# Mutating an antibody against a RAMA domain-containing protein

The target was a RAMA domain-containing protein from Bacillales: MDKSLSLTVKRSKGGTRRTLPKIDAMLDWGVVKEGDIIVAKDRGNEGVLQANGNILADDKELSLQAWLKEIYGWSSVQTYVFAIHKQSGKSLSAIREEYMEHQAKDVSNNL

The starting antibody Fv (heavy chain H: and light chain L:, each numbered sequentially): VH: EVQLLESGGGLVQPGGSLRLSCAASGFTLSDAYMAWVRQAPGKGLEWVSLLTMYLGKPYYADSVKGRFTISRDNSKNTLFLQMNRLRVEDTAVYFCVRDDDDDDELDILWGRGTLVTVSS VL: DIQMTQSPSTLSASVGDRVTMTCRASQTIYNALAWYQQKPGKAPKLLIYQASNLQSGIPSRFSGSGSGTEFTLTISSLQPDDVATYYCQQYFRPDTFGLGTKVEIK

The two are predicted to dock like this:
């Protein structure tokens, strides 16, 4: 599983980003959608992904990171590893990495 | 300017109690994740407790569960650590820490620390 | 709990030397690793986060590498100001710190 949090993934755009794309990019890509259920890994807490990338849980709306930090505390958050997309059973990190690898291969094939 | 200033450390006998205070300035304490980290003399760092920002949930290391209580007073912009049934092993410098973590950047603010000595 | 093993416990080198220290996790922590510098009587200072990202204001002679279970902090040219103890911290699950590597000038 050495790909799930790779920070060496390069985008096909004209520059190298130092951080990985966030949930708003993933919504734009269509790899996740408003209404999808996000599960906190190993804890089972669930929340509903909103169009703005926040999580609605227990009548409160928090950012994805804040929602997970409340569940795990300060020391436990690798946000995209611990956010499980219920419908696919994959972490948001895995979903993001798979998409970015396909984009990187497409750029490499066109050079 | 953002600062954290701990106080309330001192010498106490085993079985005793102390309350540490951490005064925050330059930010609203309830808008941050706040933690206590300790360091025994000549030893490494040990996470002790955390209070979450939105829900105010406390978390504790196993070594202090049931003996220590983290809390805050928003009107005084102050974090507390109530330490009961103190042991010699609790002897350490206690740091107040603000955690401003996100996936893009980790930004941690440390106080200067306050020394707690548990000795008979 | 995830155990963090740092090595060596003490490292002596000359000014200008390239120095390397390691941190090993008992299970994968992906890239959720931070490196801190601490001088006696001071609070720790964050150097590196996410295994390899240099914190703002930290000299470029510091670099981090690794992922999964094995991580390295490198000082490309040791300076007198770098005499300190260096700690790794995993933040993948409840935080744990390594025991530190003390760096000295010989």
């Amino acid at each position: 599983m050495d790909k799930s949090l790779s920070l060496t993934v390069k985008r096909s755009k004209g520059g190298t980003r130092r951080t990985l794309p966030k949930i708003d990019a993933m919504l734009d890509w269509g790899v996740v959608k408003e209404g999808d259920i996000i599960v906190a890994k190993d804890r089972g807490n669930e929340g509903v992904l909103q169009a703005n990338g926040n999580i609605l849980a227990d009548d409160k709306e928090l950012s994805l990171q804040a929602w997970l930090k409340e569940i795990y505390g300060w020391s436990s958050v690798q946000t995209y590893v611990f956010a499980i997309h219920k419908q696919s059973g994959k972490s948001l990190s895995a979903i993001r990495e798979e998409y970015m690898e396909h984009q990187a291969k497409d750029v490499s094939n066109n050079l | 300017e953002v600062q954290l200033l701990e106080s309330g450390g001192g010498l106490v006998q085993p079985g005793g109690s102390l309350r540490l205070s951490c005064a925050a300035s330059g930010f609203t304490l309830s808008d941050a994740y706040m933690a206590w980290v300790r360091q025994a003399p000549g030893k490494g760092l040990e996470w002790v407790s955390l209070l979450t920002m939105y829900l105010g949930k406390p978390y504790y290391a196993d070594s202090v569960k049931g003996r220590f209580t983290i809390s805050r007073d928003n009107s005084k912009n102050t974090l507390f650590l109530q330490m009961n049934r103190l042991r010699v092993e609790d002897t350490a410098v206690y740091f107040c820490v603000r955690d401003d973590d996100d996936d893009d950047e980790l930004d941690i603010l440390w106080g200067r620390g306050t020394l707690v000595t548990v000795s008979s | 709990d995830i155990q963090m093993t740092q090595s060596p416990s003490t490292l002596s080198a000359s000014v200008g030397d390239r120095v390397t220290m390691t941190c090993r996790a008992s299970q994968t922590i992906y890239n959720a690793l931070a490196w801190y510098q601490q001088k006696p009587g001071k609070a720790p200072k964050l150097l590196i986060y996410q295994a390899s990202n240099l914190q703002s204001g930290i000299p470029s002679r510091f670099s981090g590498s690794g992922s999964g279970t094995e991580f390295t902090l490198t000082i490309s040219s040791l300076q007198p100001d770098d005499v300190a103890t260096y700690y790794c911290q995993q933040y993948f699950r409840p935080d744990t710190f390594g025991l530190g590597t003390k760096v000295e000038i010989k």

Every structure and every effect on binding described here came from computation, and none was measured in an experiment.

## 1. H:D101N and L:P94K

The mutant carrying H:D101N and L:P94K was predicted to improve binding and became the template. In CDR-H3, H:Asp101 had made a backbone hydrogen bond to the target's Gln65, whereas H:Asn101 rested against Ser76. In CDR-L3, L:Pro94 had no steady contact, but L:Lys94 lay against Trp74, plausibly because a long aliphatic stem suits an indole ring. The pose also shifted, bringing L:Arg93 against Phe82, so neither mutation can take sole credit.

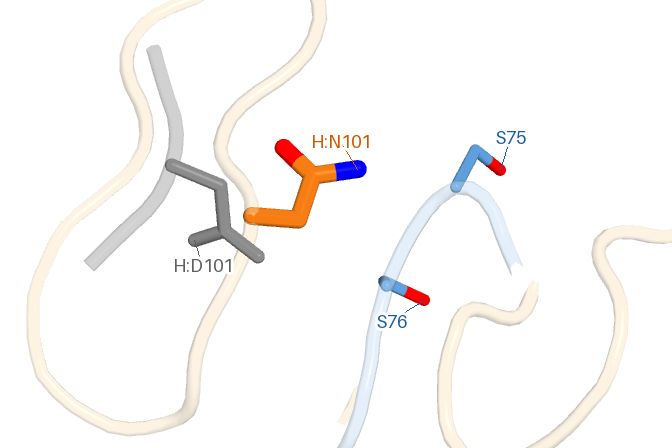
H:D101N near Ser75 and Ser76, with the old binder laid onto the new pose, the old side chain gray, the new one orange and target residues blue. In every panel, a dashed line is a polar contact in that particular model; a bond that most other predictions lack is treated as absent in the text.

## 2. H:Y59V, H:D103N, H:D104Y and L:Y49N

Combining H:Y59V, H:D103N, H:D104Y and L:Y49N gave a far poorer predicted binder, with no reliable pose. H:Tyr59 had hydrogen-bonded to the backbone of the target's Glu70 and Ile71 and lain along Tyr72 and Gly73, a job beyond valine's reach. H:Asp103 and H:Asp104 had both formed salt bridges with Lys22, which neutral replacements cannot do. Either loss could have mattered, while framework residue L:Tyr49 had no steady contact.

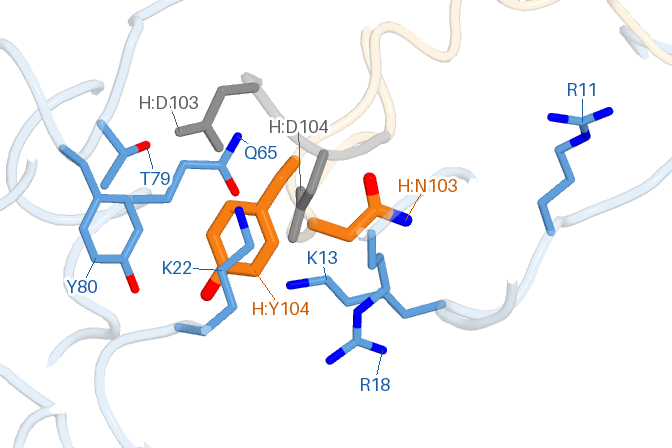
H:D103N and H:D104Y laid onto the template's pose, near Lys22, Gln65, Thr79 and Tyr80.

## 3. H:D99R and L:Q55Y

H:D99R with L:Q55Y left predicted binding about the same, and the template stayed. H:Arg99 touched and hydrogen-bonded to the target's Ser75 as the aspartate had, suggesting that this neutral partner tolerates either charge. L:55 made no steady contact as either residue. The pose shifted and H:Asn101 gained a hydrogen bond to Ser76, with no net benefit.

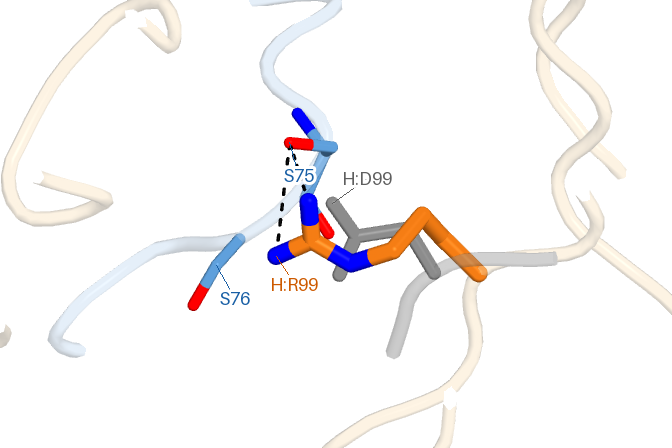
H:D99R beside Ser75 and Ser76.

## 4. H:N101Y, H:D104Q, L:N53Y and L:F92V

Together, H:N101Y, H:D104Q, L:N53Y and L:F92V were predicted to impair binding severely, and the complex could not be modelled with confidence. Glutamine removed the charge that H:Asp104 had offered the target's Lys22. Valine removed the L:Phe92 ring, which had covered Gln78, Val81 and Phe82. The tyrosines added bulk where H:Asn101 had met Ser76 and L:Asn53 had grazed Arg17. The blame cannot be divided among them.

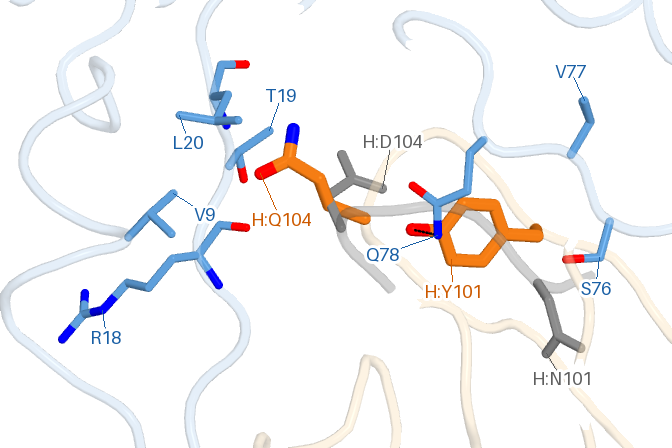
H:N101Y and H:D104Q, with Arg18, Thr19, Ser76 and Gln78.

## 5. H:L50P, H:D104N and L:Y49D

The mutant with H:L50P, H:D104N and L:Y49D was a much poorer predicted binder and had no dependable pose. H:Leu50 had sat against the target's loop at Gly73, Trp74 and Ser75, and proline could both shrink that contact and distort the antibody's backbone. H:Asn104 again lacked the charge for Lys22. L:Y49D put a charge into the framework, at a position with no steady target contact.

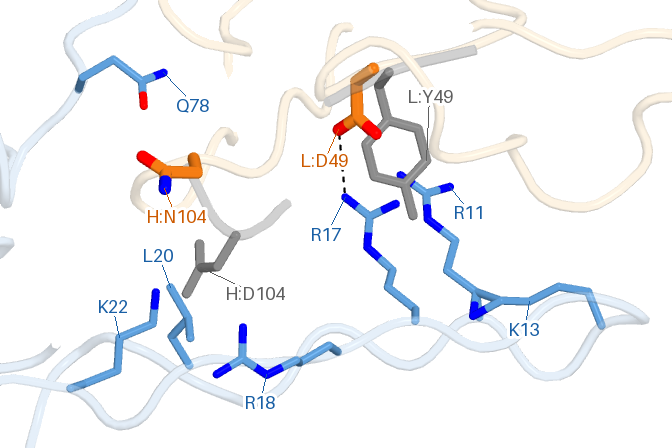
H:D104N and L:Y49D, with Arg17, Arg18, Lys22 and Gln78.

## 6. H:Y54D, L:A32G and L:D95H

With H:Y54D, L:A32G and L:D95H, predicted binding fell sharply and no convincing pose emerged. H:Tyr54 had covered the target's Leu62, Ala66 and Glu70. Aspartate offers little to those hydrophobic side chains and may repel the glutamate. Glycine also took away the methyl group that L:Ala32 had set against Gln78, and histidine replaced L:Asp95, a hydrogen-bond partner of Ser75.

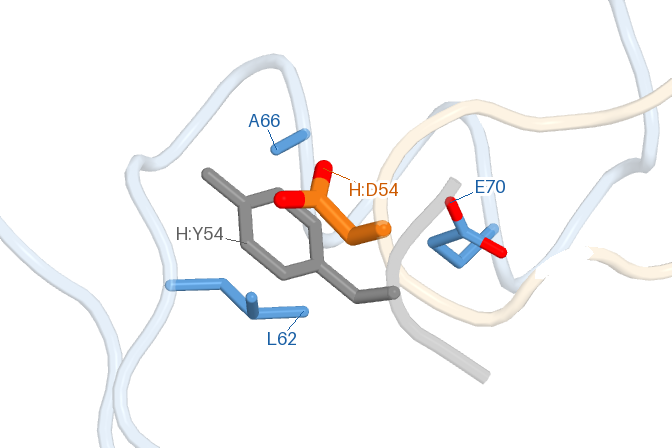
H:Y54D beside Leu62, Ala66 and Glu70.

## 7. L:A32F and L:F92Y

L:A32F and L:F92Y produced a far better predicted binder, which became the template. In CDR-L1, L:Phe32 met the target's Gln78 as alanine had, but a ring offers a much broader face to a flat amide group. L:Tyr92 stayed on the hydrophobic pair Val81 and Phe82 while giving up Gln78. As the pose shifted, the backbone of L:Tyr91 gained a hydrogen bond to Gln78. A snugger fit around that glutamine is a plausible reason, though the mutations were not tested separately.

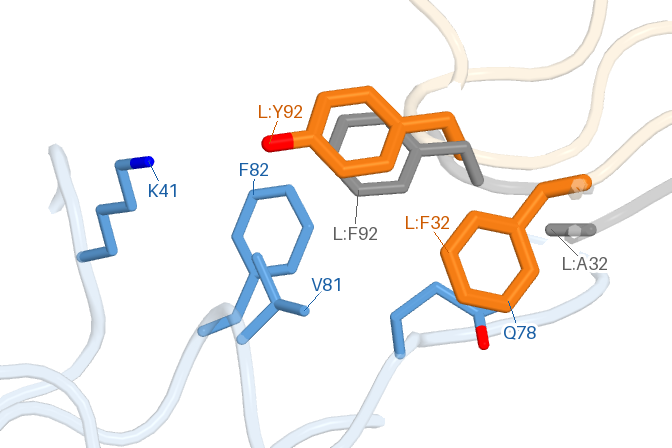
L:F92Y and L:A32F, with Lys41, Gln78, Val81 and Phe82.

## 8. H:D103N and L:F32E

Pairing H:D103N with L:F32E was predicted to impair binding greatly. In the new template, H:Asp103 had hydrogen-bonded to the target's Gln65 and Thr79, including the threonine's backbone. H:Asn103 only brushed Gln65, perhaps because an amide is a weaker acceptor than a carboxylate. L:Glu32 kept touching Gln78 and even hydrogen-bonded to it. However, L:Tyr91 lost its bond to Gln78, H:Asn101 lost one to the Ser75 backbone, and L:Lys94 left Trp74.

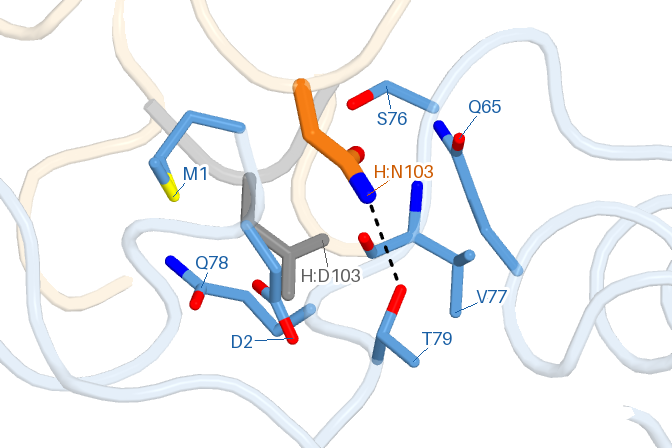
H:D103N near Gln65, Ser76, Gln78 and Thr79.

## 9. H:D102T, L:N53I and L:D95E

H:D102T, L:N53I and L:D95E were together predicted to improve binding, and all were carried forward. L:Ile53 settled against the target's Arg17, which asparagine had only skimmed, possibly using the arginine's nonpolar stem. L:Asp95 had hydrogen-bonded to Ser75, and the longer L:Glu95 reached its backbone and pressed against the residue. H:Thr102 remained peripheral, lightly touching Ser76 as well as Gln65.

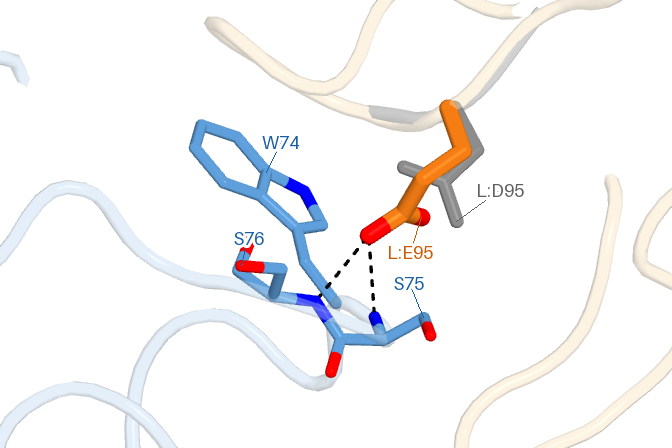
L:D95E beside Trp74, Ser75 and Ser76.

## 10. H:D99S, L:Y92Q and L:K94L

A poorer predicted binder came from H:D99S, L:Y92Q and L:K94L, so the template was kept. H:Ser99 still hydrogen-bonded to the target's Ser75, now at its backbone, and L:Leu94 stayed on Trp74. The clearest change was at L:92, where tyrosine had lain firmly on Val81 and Phe82 but glutamine made only glancing contacts. That patch probably prefers a ring. L:Tyr91 also lost its bond to Gln78, and L:Glu95 loosened its hold on Ser75.

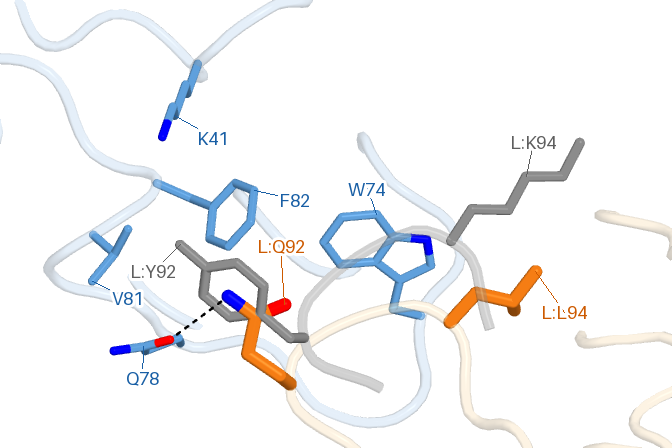
L:Y92Q and L:K94L, with Trp74, Gln78, Val81 and Phe82.

## 11. H:Y54N, H:Y59G and L:I53L

Predicted binding dropped steeply with H:Y54N, H:Y59G and L:I53L, and no trustworthy pose was found. This mutant stripped CDR-H2 of both the ring over the target's Leu62 and Ala66 and the ring along Tyr72 and Gly73, with its bonds to the neighboring backbone. Those losses seem likelier causes than the conservative swap of L:Ile53 beside Arg17.

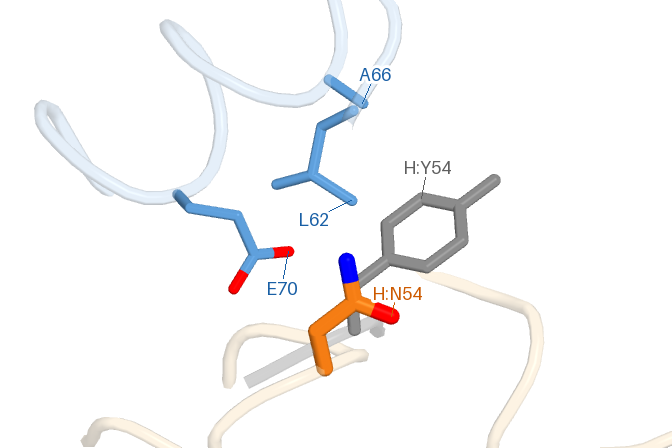
H:Y54N laid onto the template's pose, beside Leu62, Ala66 and Glu70.

## 12. H:T52R, L:Y91H and L:K94W

H:T52R, L:Y91H and L:K94W made a far poorer predicted binder whose placement was uncertain. H:Thr52 had hydrogen-bonded to the target's Glu70 at close quarters. Arginine looks attractive for a glutamate, but it may simply not fit where a threonine did. The other mutations shrank L:Tyr91, which had leaned on Ser76 and Gln78, and put a bulky ring where L:Lys94 had met Trp74.

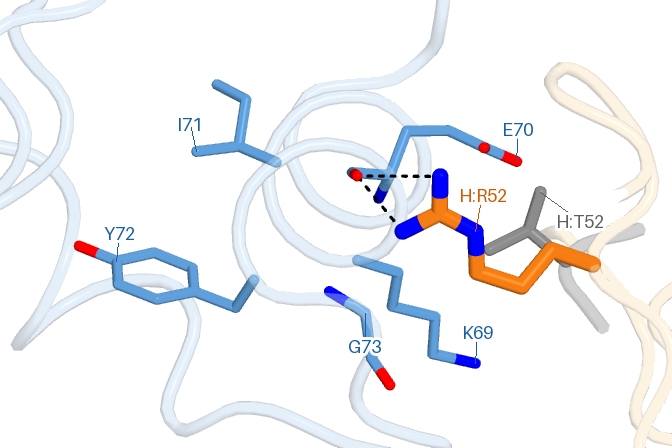
H:T52R with the target stretch from Lys69 to Gly73.

## 13. H:M53R, H:P58T, H:D99H and L:R93E

The mutant combining H:M53R, H:P58T, H:D99H and L:R93E was a better predicted binder and took over as the template. The contacts do not explain why. H:Arg53 kept methionine's backbone hydrogen bond to the target's Glu70, and H:58 had no steady contact before or after. H:His99 touched Ser75 without the former hydrogen bond. L:Glu93 stayed on Trp74 but gave up arginine's salt bridge to Asp42 and its contact with Phe82. H:Asp103 and L:Glu95 also lost some contact with Thr79 and Ser75, respectively.

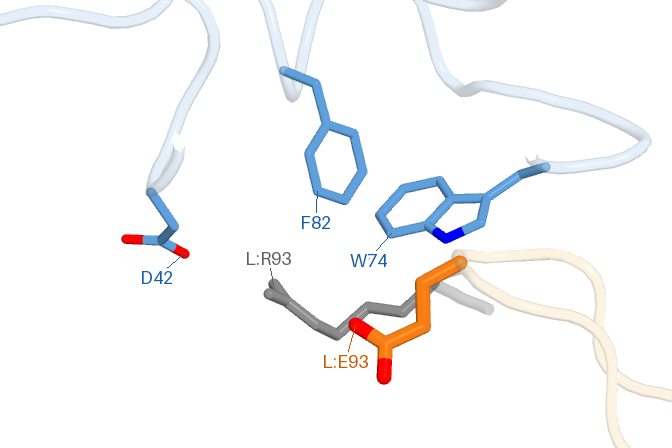
L:R93E with Asp42, Trp74 and Phe82.

## 14. H:G56K and L:E95K

Introducing H:G56K and L:E95K was predicted to impair binding heavily, leaving no credible pose. H:Gly56 had only grazed the target's Glu70, but glycine allows turns that other residues strain to make, so lysine may have disturbed CDR-H2. L:Glu95 had hydrogen-bonded to Ser75, and lysine reversed its charge and cannot act as an acceptor.

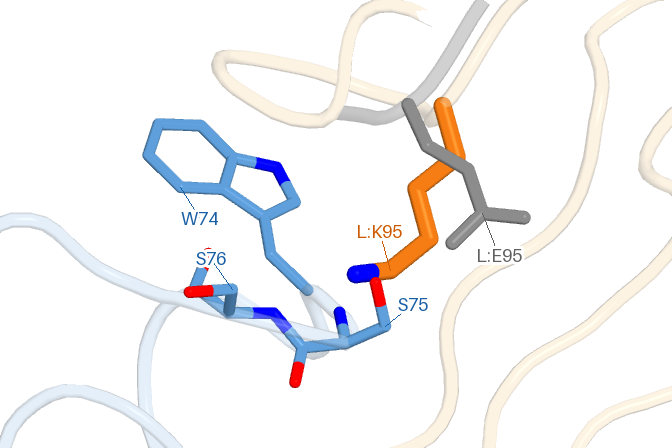
L:E95K laid onto the template's pose, near Trp74, Ser75 and Ser76.

## 15. L:F32H and L:K94F

L:F32H plus L:K94F yielded a much poorer predicted binder with a shifted pose. L:His32 left the target's Gln78 for Val77 and Phe82, while L:Phe94 traded lysine's packing against Trp74 for a backbone hydrogen bond. H:Leu55 gained Leu62, and L:Tyr30 gained Lys41 and Phe82. These apparently did not offset losing the H:Asp104 salt bridge to Lys22, the L:Tyr91 bond to Gln78 and the H:Tyr59 contact with Tyr72.

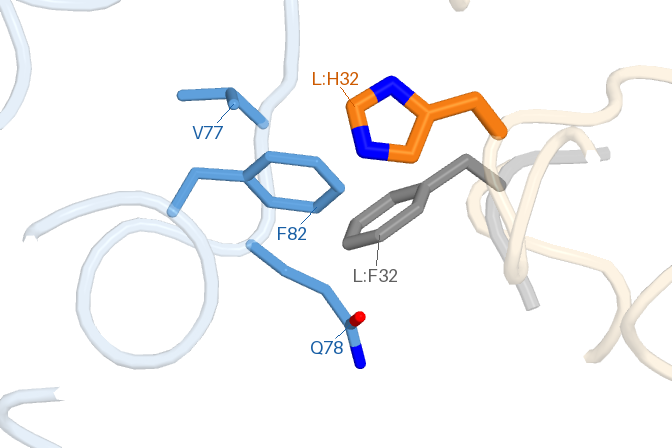
L:F32H near Val77, Gln78 and Phe82, with the old binder laid onto the new pose.

## 16. H:L55S and L:E93Y

H:L55S and L:E93Y were predicted to impair binding and were not kept. H:Ser55 retained the backbone hydrogen bond to the target's Glu70 and added another, but lost leucine's packing against Lys60 and Glu70. L:Tyr93 reached Phe82 as well as Trp74, and H:Asp103 nestled against Thr79 again. The leucine's nonpolar cover may have been worth more than these gains, although the tyrosine could also have been at fault.

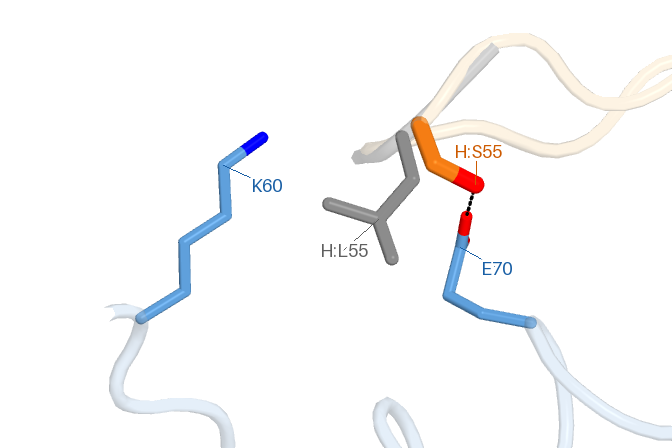
H:L55S beside Lys60 and Glu70.

## 17. H:T52D and H:Y54P

With H:T52D and H:Y54P, the antibody was a far poorer predicted binder and could not be placed reliably. Aspartate put a negative charge where H:Thr52 had hydrogen-bonded to the target's Glu70. Proline removed the ring over Leu62 and Ala66, along with the backbone NH that H:Tyr54 probably donated to Glu70. Both changes likely undermined the grip on that glutamate.

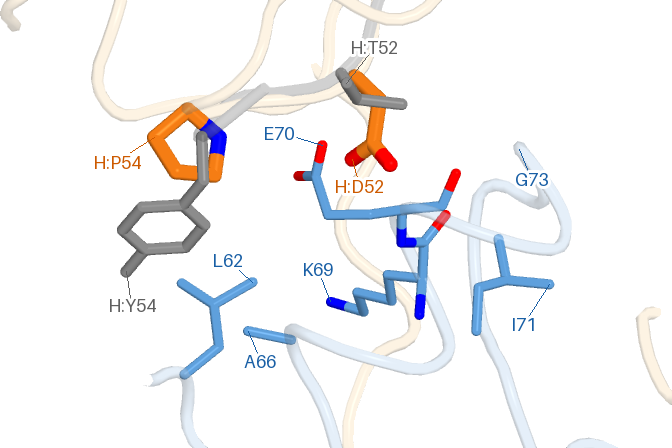
H:Y54P and H:T52D laid onto the template's pose, near Leu62, Ala66, Lys69 and Glu70.

## What the predictions favor

The best design overall was mutant 13, which accumulated the mutations of mutants 1, 7 and 9 and was a far better predicted binder than the starting antibody.

Its sequence was: VH: EVQLLESGGGLVQPGGSLRLSCAASGFTLSDAYMAWVRQAPGKGLEWVSLLTRYLGKTYYADSVKGRFTISRDNSKNTLFLQMNRLRVEDTAVYFCVRHDNTDDELDILWGRGTLVTVSS VL: DIQMTQSPSTLSASVGDRVTMTCRASQTIYNFLAWYQQKPGKAPKLLIYQASILQSGIPSRFSGSGSGTEFTLTISSLQPDDVATYYCQQYYEKETFGLGTKVEIK

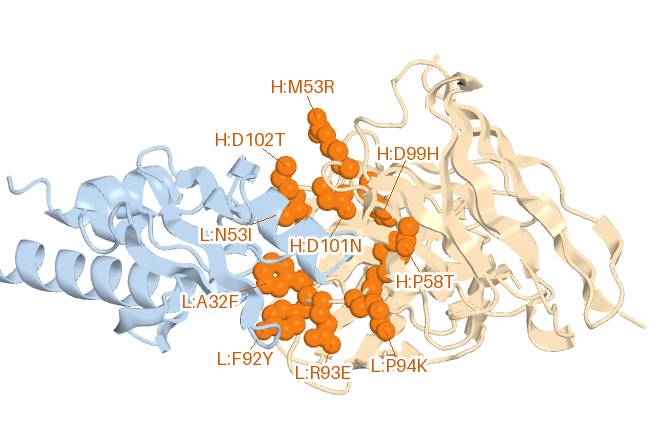
The whole final complex, with the target pale blue, the binder pale orange and side chains that differ from the start as orange spheres.

Because mutations always came in groups, these preferences are inferences. The predictions favor surrounding the target's Glu70 with hydrogen bonds from H:Tyr33, a small hydroxyl side chain at H:52 and the backbone of H:53 to H:55. Beside them belong tyrosines at H:54 and H:59, covering Leu62, Ala66, Tyr72 and Gly73, and a leucine at H:55 against Lys60. In CDR-H3, they favor aspartates at H:103 for Gln65 and Thr79 and at H:104 for Lys22.

On the light chain, the preferred arrangement has phenylalanine at L:32 and the L:Tyr91 backbone holding Gln78, with an aromatic ring at L:92 on Val81 and Phe82. Lysine at L:94 suits Trp74, and an acidic residue at L:95 suits Ser75. H:99 appears more forgiving.

The changes to avoid are prolines in CDR-H2, smaller replacements for its tyrosines, bulk or charge at H:52, neutralizing H:Asp103 or H:Asp104, and polar substitutes for the rings at L:32 and L:92. A new hydrogen bond did not rescue predicted binding in the mutants that gave up established packing.